# Editing a minibinder against a bacterial DUF4440 protein

The target, a bacterial DUF4440 domain-containing protein: MQQTDLAPDRTQDIQTLEDLNRHYVRSAEQSDAAWYQEHLAEDFLSSHRDGSIVDRAGFLQRISGPYPGTNLQAVDVQIRLVGELALIHAGFRYKSLDGKWGSGRYTDIYARRQQRWLCVSAHFNRF

The starting binder, 64 residues long: GYDELVEMLTDFLTAKVKENGATKEEQVYEFAIEFIYQNAKLIAQYDRNKFKDDIIKAVKELMA

Backbone model:
């Protein structure tokens, strides 16, 4: 039995997912569609505050426009590994167009596919 | 062009305010976010900071 191969390298997975979360957040603020093209799964779905569900193509279209704020920051990041899935629970803060600080929370789900973590689901809620 | 985009924004916000009975600027900024999502590719052709400034101007004028 190859226990070192079967024992999860959870430290490396957590570090990878922390890096993915940082890039996800930065890419949203910078409208970096290329990052999402590389890291969103083909079957990605995102649930949004306005009641919409957006697929990969729709999300890429949305992210191409300007982020409606500045200083976007993830806070209170918690990463949970559940088999071949990873859940990222986090808060976010941003400076809105009216100059006031806003906040929200998100949950992103990554799946390990072909030795890569790809985002398969996201849920965002601005307060 | 750009002036037409700003006119589209103003018309959209005006309609949303009327439809929802909005009375606070923060409600109107939420409508502006909706506009950005619906028109992201068009907006991306122009300066994003200039457009954000025009959103602020439109909201303030509408709620004056």
């Amino acid at each position: 039995m190859q226990q070192t191969d079967l024992a999860p390298d959870r430290t490396q997975d957590i570090q990878t997912l922390e890096d993915l979360n940082r890039h996800y957040v930065r890419s949203a603020e910078q409208s970096d569609a290329a990052w999402y093209q590389e890291h969103l799964a083909e079957d990605f779905l995102s649930s949004h505050r306005d009641g919409s569900i957006v697929d990969r193509a729709g999300f890429l279209q949305r992210i191409s426009g300007p982020y409606p704020g500045t200083n976007l920051q993830a806070v209170d990041v918690q990463i949970r590994l559940v088999g071949e899935l990873a859940l990222i629970h986090a808060g976010f803060r941003y400076k809105s167009l009216d100059g006031k600080w806003g906040s929200g929370r998100y949950t992103d789900i990554y799946a390990r596919r072909q030795q890569r973590w790809l985002c398969v689901s996201a849920h965002f809620n601005r307060f | 062009g750009y002036d037409e985009l700003v006119e589209m924004l103003t018309d959209f916000l005006t309609a949303k305010v009327k439809e929802n009975g909005a009375t606070k600027e923060e409600q109107v900024y939420e409508f502006a976010i909706e506009f950005i999502y619906q028109n992201a590719k068009l907006i991306a052709q122009y300066d994003r900071n200039k457009f954000k400034d025009d959103i602020i101007k439109a909201v303030k004028e509408l709620m004056a």

Much of the target site is loop, including P66, Y67, P68 and G69, along with L97 and D98. Target R62 lies in a helix nearby, while R49 and R126 form a positively charged patch. The binder meets this surface with helix 2 (including positions 29 to 44) and helix 3 (including 48 to 56).

All structures and effects on binding here are computational predictions, not measurements. Each mutant is built on and compared with the template, the best design so far.

## E30R and I43R

This mutant comes out far behind in the prediction, with no reliable binding mode. In the template, binder E30 forms salt bridges with target R49 and R126, and I43 rests against target P66. The arginines would bring like charges together and replace a hydrophobic contact, so either could be responsible.

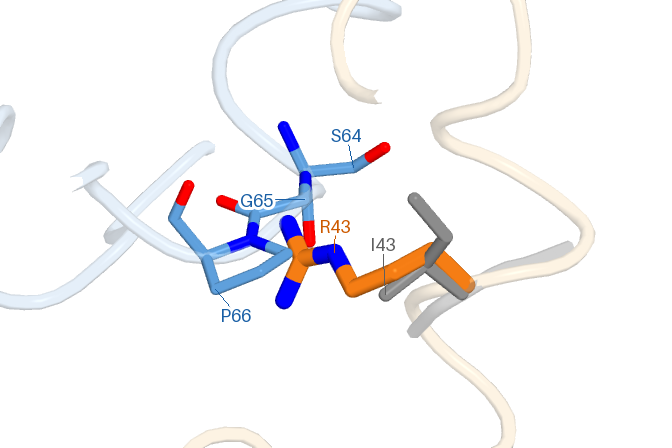
I43R overlaid on the template's pose near target S64, G65 and P66, with the old side chain gray, the new one orange and target residues blue. Dashes in these pictures mark polar contacts in a single prediction; the text follows the consensus of the predictions, so the two can differ.

## R48Y and K52Y

The pair is predicted to bind much worse. Binder R48 hydrogen-bonds to target S31, and K52 to the backbone of target Y67 and G69. Rigid tyrosines probably cannot reproduce the reach of these flexible donors, though the mutant's placement is too uncertain to tell.

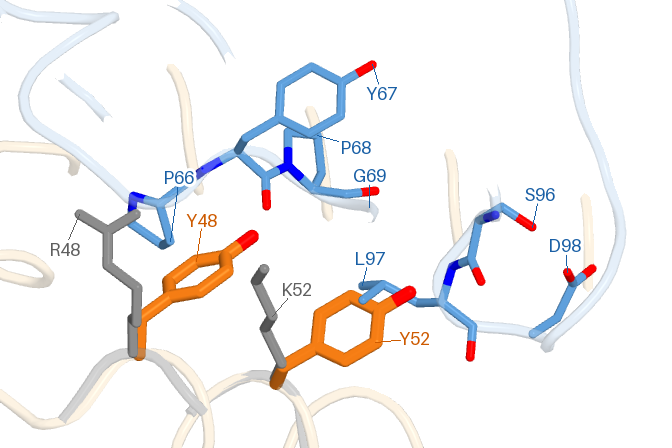
R48Y and K52Y overlaid on the template's pose near target P66 to G69 and L97.

## A40L

A40L is computed to be unfavorable, and its docking is uncertain. The small binder alanine sits against target R62, where a branched leucine may not have room.

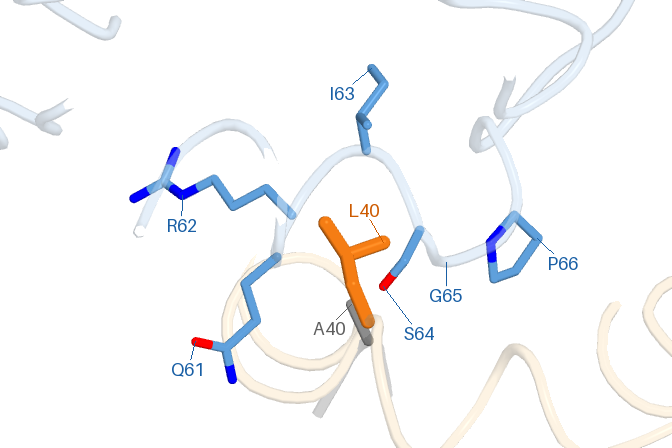
A40L overlaid on the template's pose beside target Q61 to P66.

## A44L and R48K

This mutant is predicted to bind worse and finds no dependable pose. Binder A44 only grazes target S64, so leucine adds bulk at the edge of contact. Lysine keeps R48's charge but loses its broad guanidinium group, which may matter near target S31 and P66.

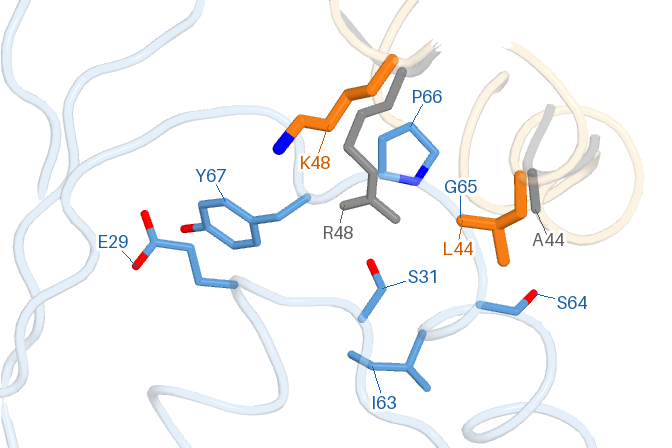
A44L and R48K overlaid on the template's pose near target S31, S64 and P66.

## E30Q

E30Q comes out behind in the prediction, without a well-defined complex. Glutamine is about the size of glutamate but neutral, which suggests that the charge itself matters opposite target R49 and R126.

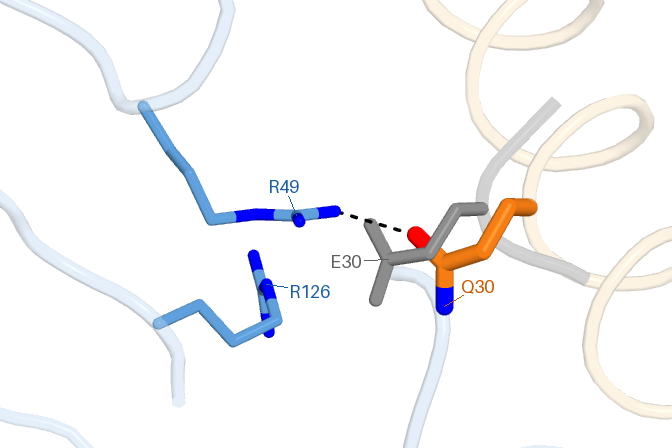
E30Q with target R49 and R126.

## R48Y

Alone, R48Y is predicted to be damaging, though less so than with K52Y. The binder's placement is again unclear. Tyrosine might cover target P66, but seems a poor substitute for arginine's charge and hydrogen bonding near target S31.

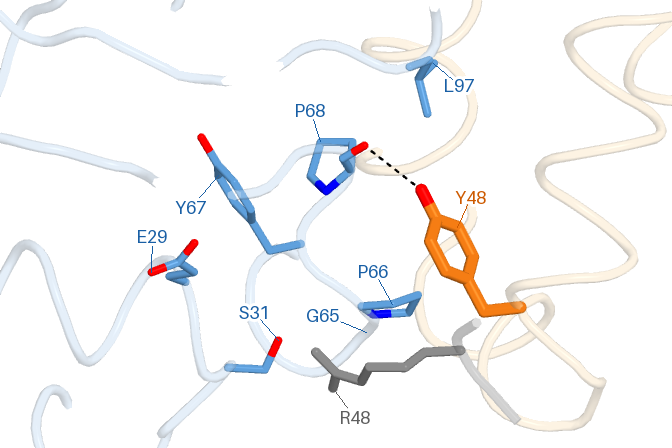
R48Y near target S31, P66 and Y67.

## I43V

I43V is computed to be strongly unfavorable, leaving no trustworthy pose. Valine is just one carbon smaller than the isoleucine that touches target P66. A close fit may be needed here, but that contact alone hardly explains so large an effect.

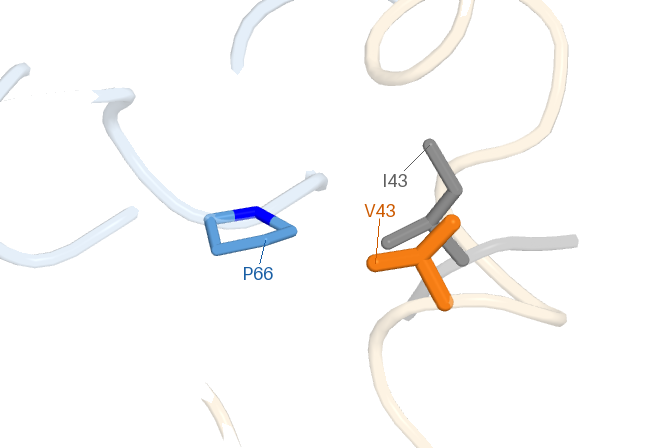
I43V beside target P66.

## Y37R and A44M

These edits are predicted to bind worse, with the interface unresolved. Binder Y37 lies against target R62, and an arginine would trade that aromatic contact for possible repulsion. Methionine also enlarges position 44 near target S64, so the cause is ambiguous.

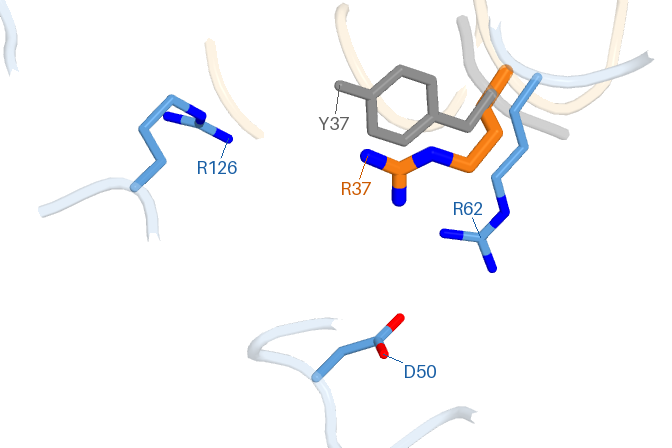
Y37R with target D50, R62 and R126.

## I36L and R48E

The mutant falls behind in the prediction and cannot be placed reliably. Both original binder residues touch target P66. Leucine shifts a branch point, while glutamate reverses a charge and removes the hydrogen-bond donor for target S31; either could disturb the fit.

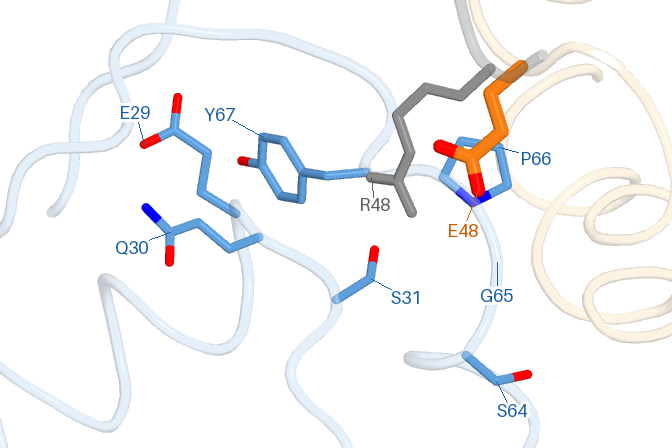
R48E near target S31 and S64 to Y67.

## Y29N and K41H

This pair is predicted to be advantageous and becomes the template. Binder H41 hydrogen-bonds to target Q61, which lysine only brushed. N29 gives up tyrosine's packing against target L97 and D98, keeping only a faint contact with D98.

Elsewhere, binder R48 now leans on target S31 and shifts its hydrogen bond to the backbone of target S64, while binder E25 comes near the like-charged target D98. The H41 bond is a plausible source of the gain, but neither edit is tested alone.

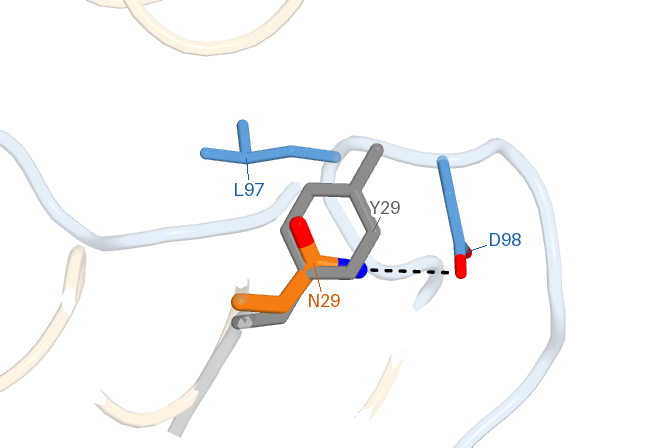
Y29N with target L97 and D98.

## N29R and E30Y

The combination is predicted to be highly damaging, and no convincing pose emerges. Arginine could in principle pair with target D98, but tyrosine at binder position 30 cannot keep the salt bridges to target R49 and R126, a likely cost.

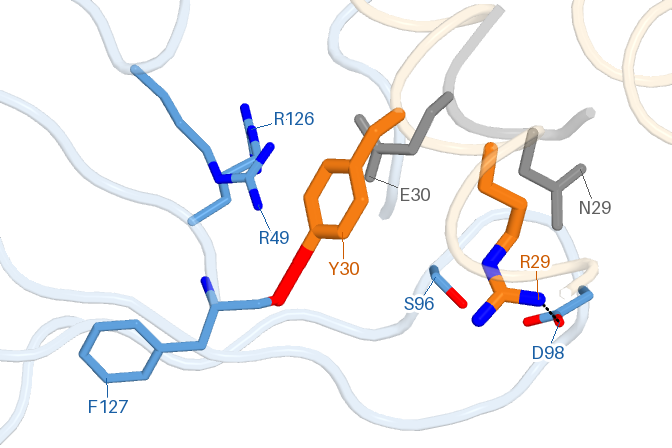
N29R and E30Y near target R49, D98 and R126.

## E30V and I56V

This mutant is computed to be unfavorable. Binder V30 loses the salt bridges and makes no consistent target contact, whereas V56 still meets target L97 as isoleucine did. The lost charge pairing is the likelier explanation.

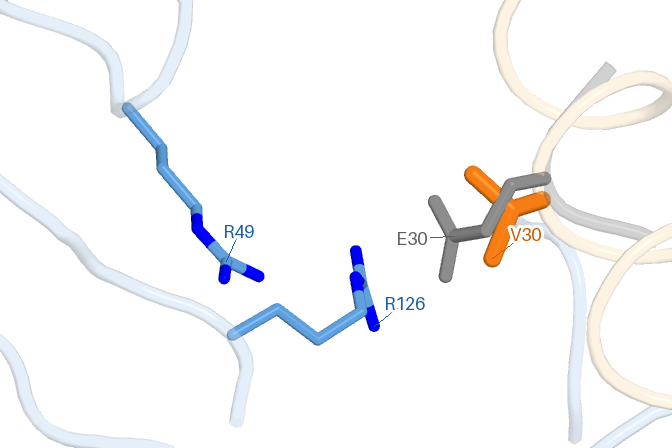
E30V with target R49 and R126.

## A40R and I43V

These edits come out far behind in the prediction, with the binder's position in doubt. A40R puts a long, positive side chain beside target R62. However, shortening binder I43 at target P66 was already very costly alone, so arginine's share is unclear.

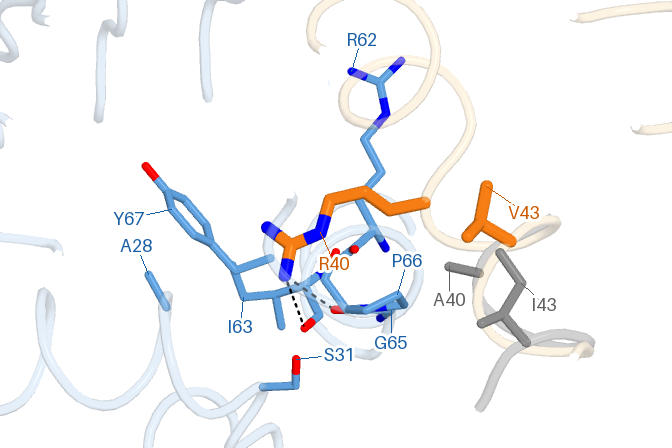
A40R and I43V near target R62, G65 and P66.

## N29K and I43F

The mutant is predicted to bind far worse and lacks a settled pose. Lysine replaces a residue that scarcely reaches target D98, and phenylalanine puts a bulky ring where isoleucine met target P66. Position 43 may need a particular shape, although K29 could also contribute.

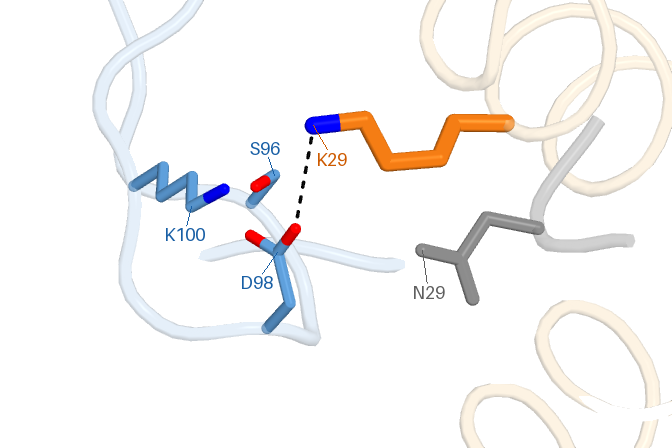
N29K near target S96, D98 and K100.

## E30S and Y37M

This pair is computed to be very unfavorable, with no credible docking. Serine is too short and uncharged to bridge to target R49 and R126, and methionine removes the ring against target R62. Both losses could matter.

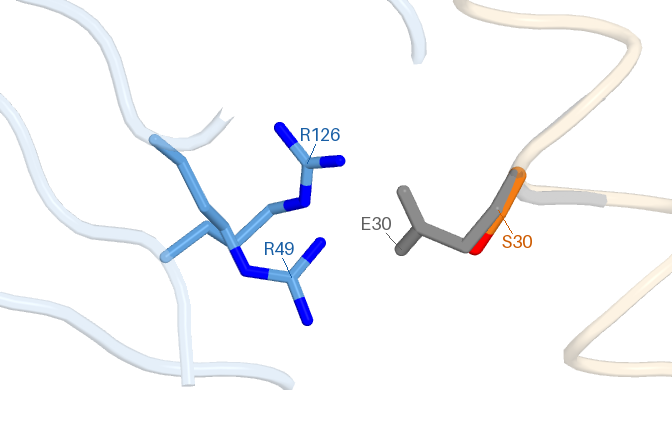
E30S overlaid on the template's pose with target R49 and R126.

## N29Y and I56V

The mutant comes out ahead in the prediction and becomes the template, with H41 retained. Restoring binder Y29 recovers packing against target L97 and D98, and V56 keeps the contact with L97. The ring's return may explain the gain, but valine's contribution cannot be separated.

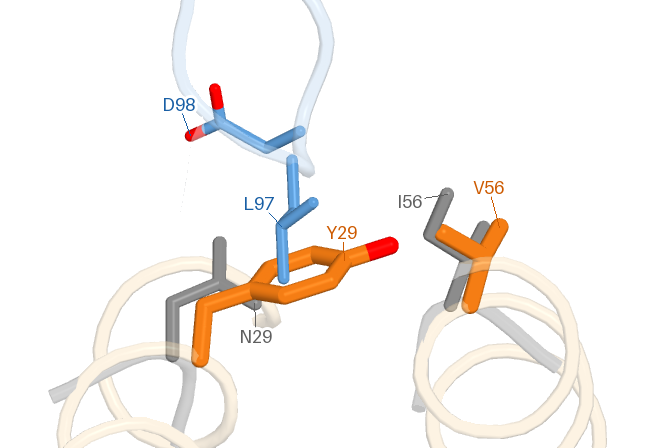
N29Y and I56V with target L97 and D98.

## A40G

A40G is predicted to bind better and is carried forward. Alanine's contact with target R62 gives way to light touches on target Q61, S64 and G65. Binder I36 now also reaches target G65, and binder Q38 and H41 gain backbone hydrogen bonds with target Q61. Glycine usually costs helix stability, but here losing the methyl group may allow a closer approach, consistent with the setbacks of larger residues.

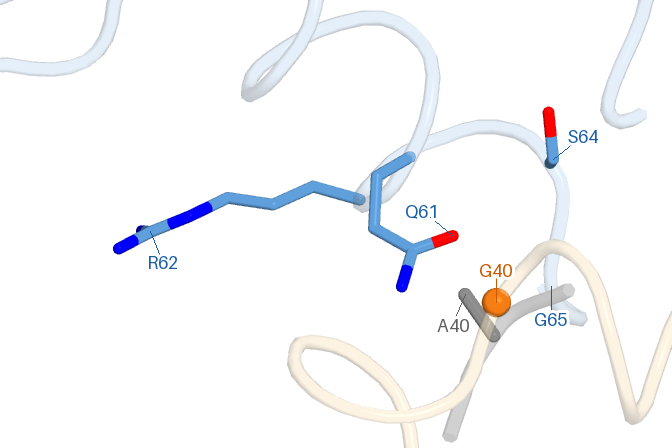
A40G beside target Q61, R62, S64 and G65.

## Y37T and F51W

This mutant is predicted to bind much worse, and its pose is unreliable. Threonine removes the aromatic surface against target R62. Binder F51, on helix 3, hardly reaches target P66, and the larger tryptophan might crowd that loop or the binder's own core.

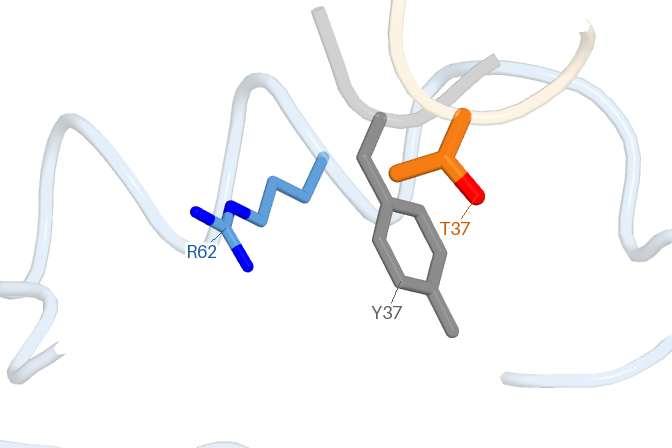
Y37T beside target R62.

## What this target wants from a binder

The best design carries A40G, K41H and I56V. It comes out far ahead of the start in the prediction, with a confidently modelled interface.

Its sequence: GYDELVEMLTDFLTAKVKENGATKEEQVYEFAIEFIYQNGHLIAQYDRNKFKDDIVKAVKELMA

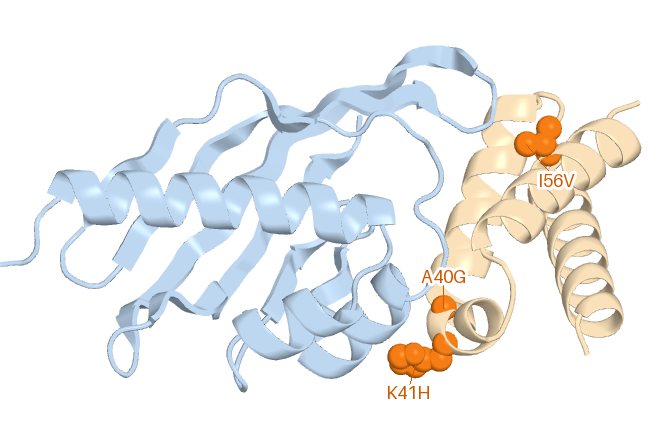
The final complex, with the target pale blue, the binder pale orange and side chains that differ from the start as orange spheres.

The predictions favor a negative charge at binder position 30, facing target R49 and R126. They favor isoleucine at 43 against target P66, with binder I33 and I36 covering more of that loop. Long, positive hydrogen-bond donors, R48 and K52, suit the exposed target backbone at S64, Y67 and G69.

Near the target helix, the favored binder has glycine at 40, histidine at 41 for target Q61, and tyrosine at 37 against target R62. Binder Y29 and I55 cover target L97. The support for Y29, Y37, H41 and K52 comes from contacts and paired edits, so it is less direct.

The predictions argue against removing the charge at 30, enlarging 40, resizing 43 or replacing R48. Mutants with larger residues at 44 also fall behind, though always alongside another edit. Even conservative changes such as E30Q and I43V are predicted to be costly at this site.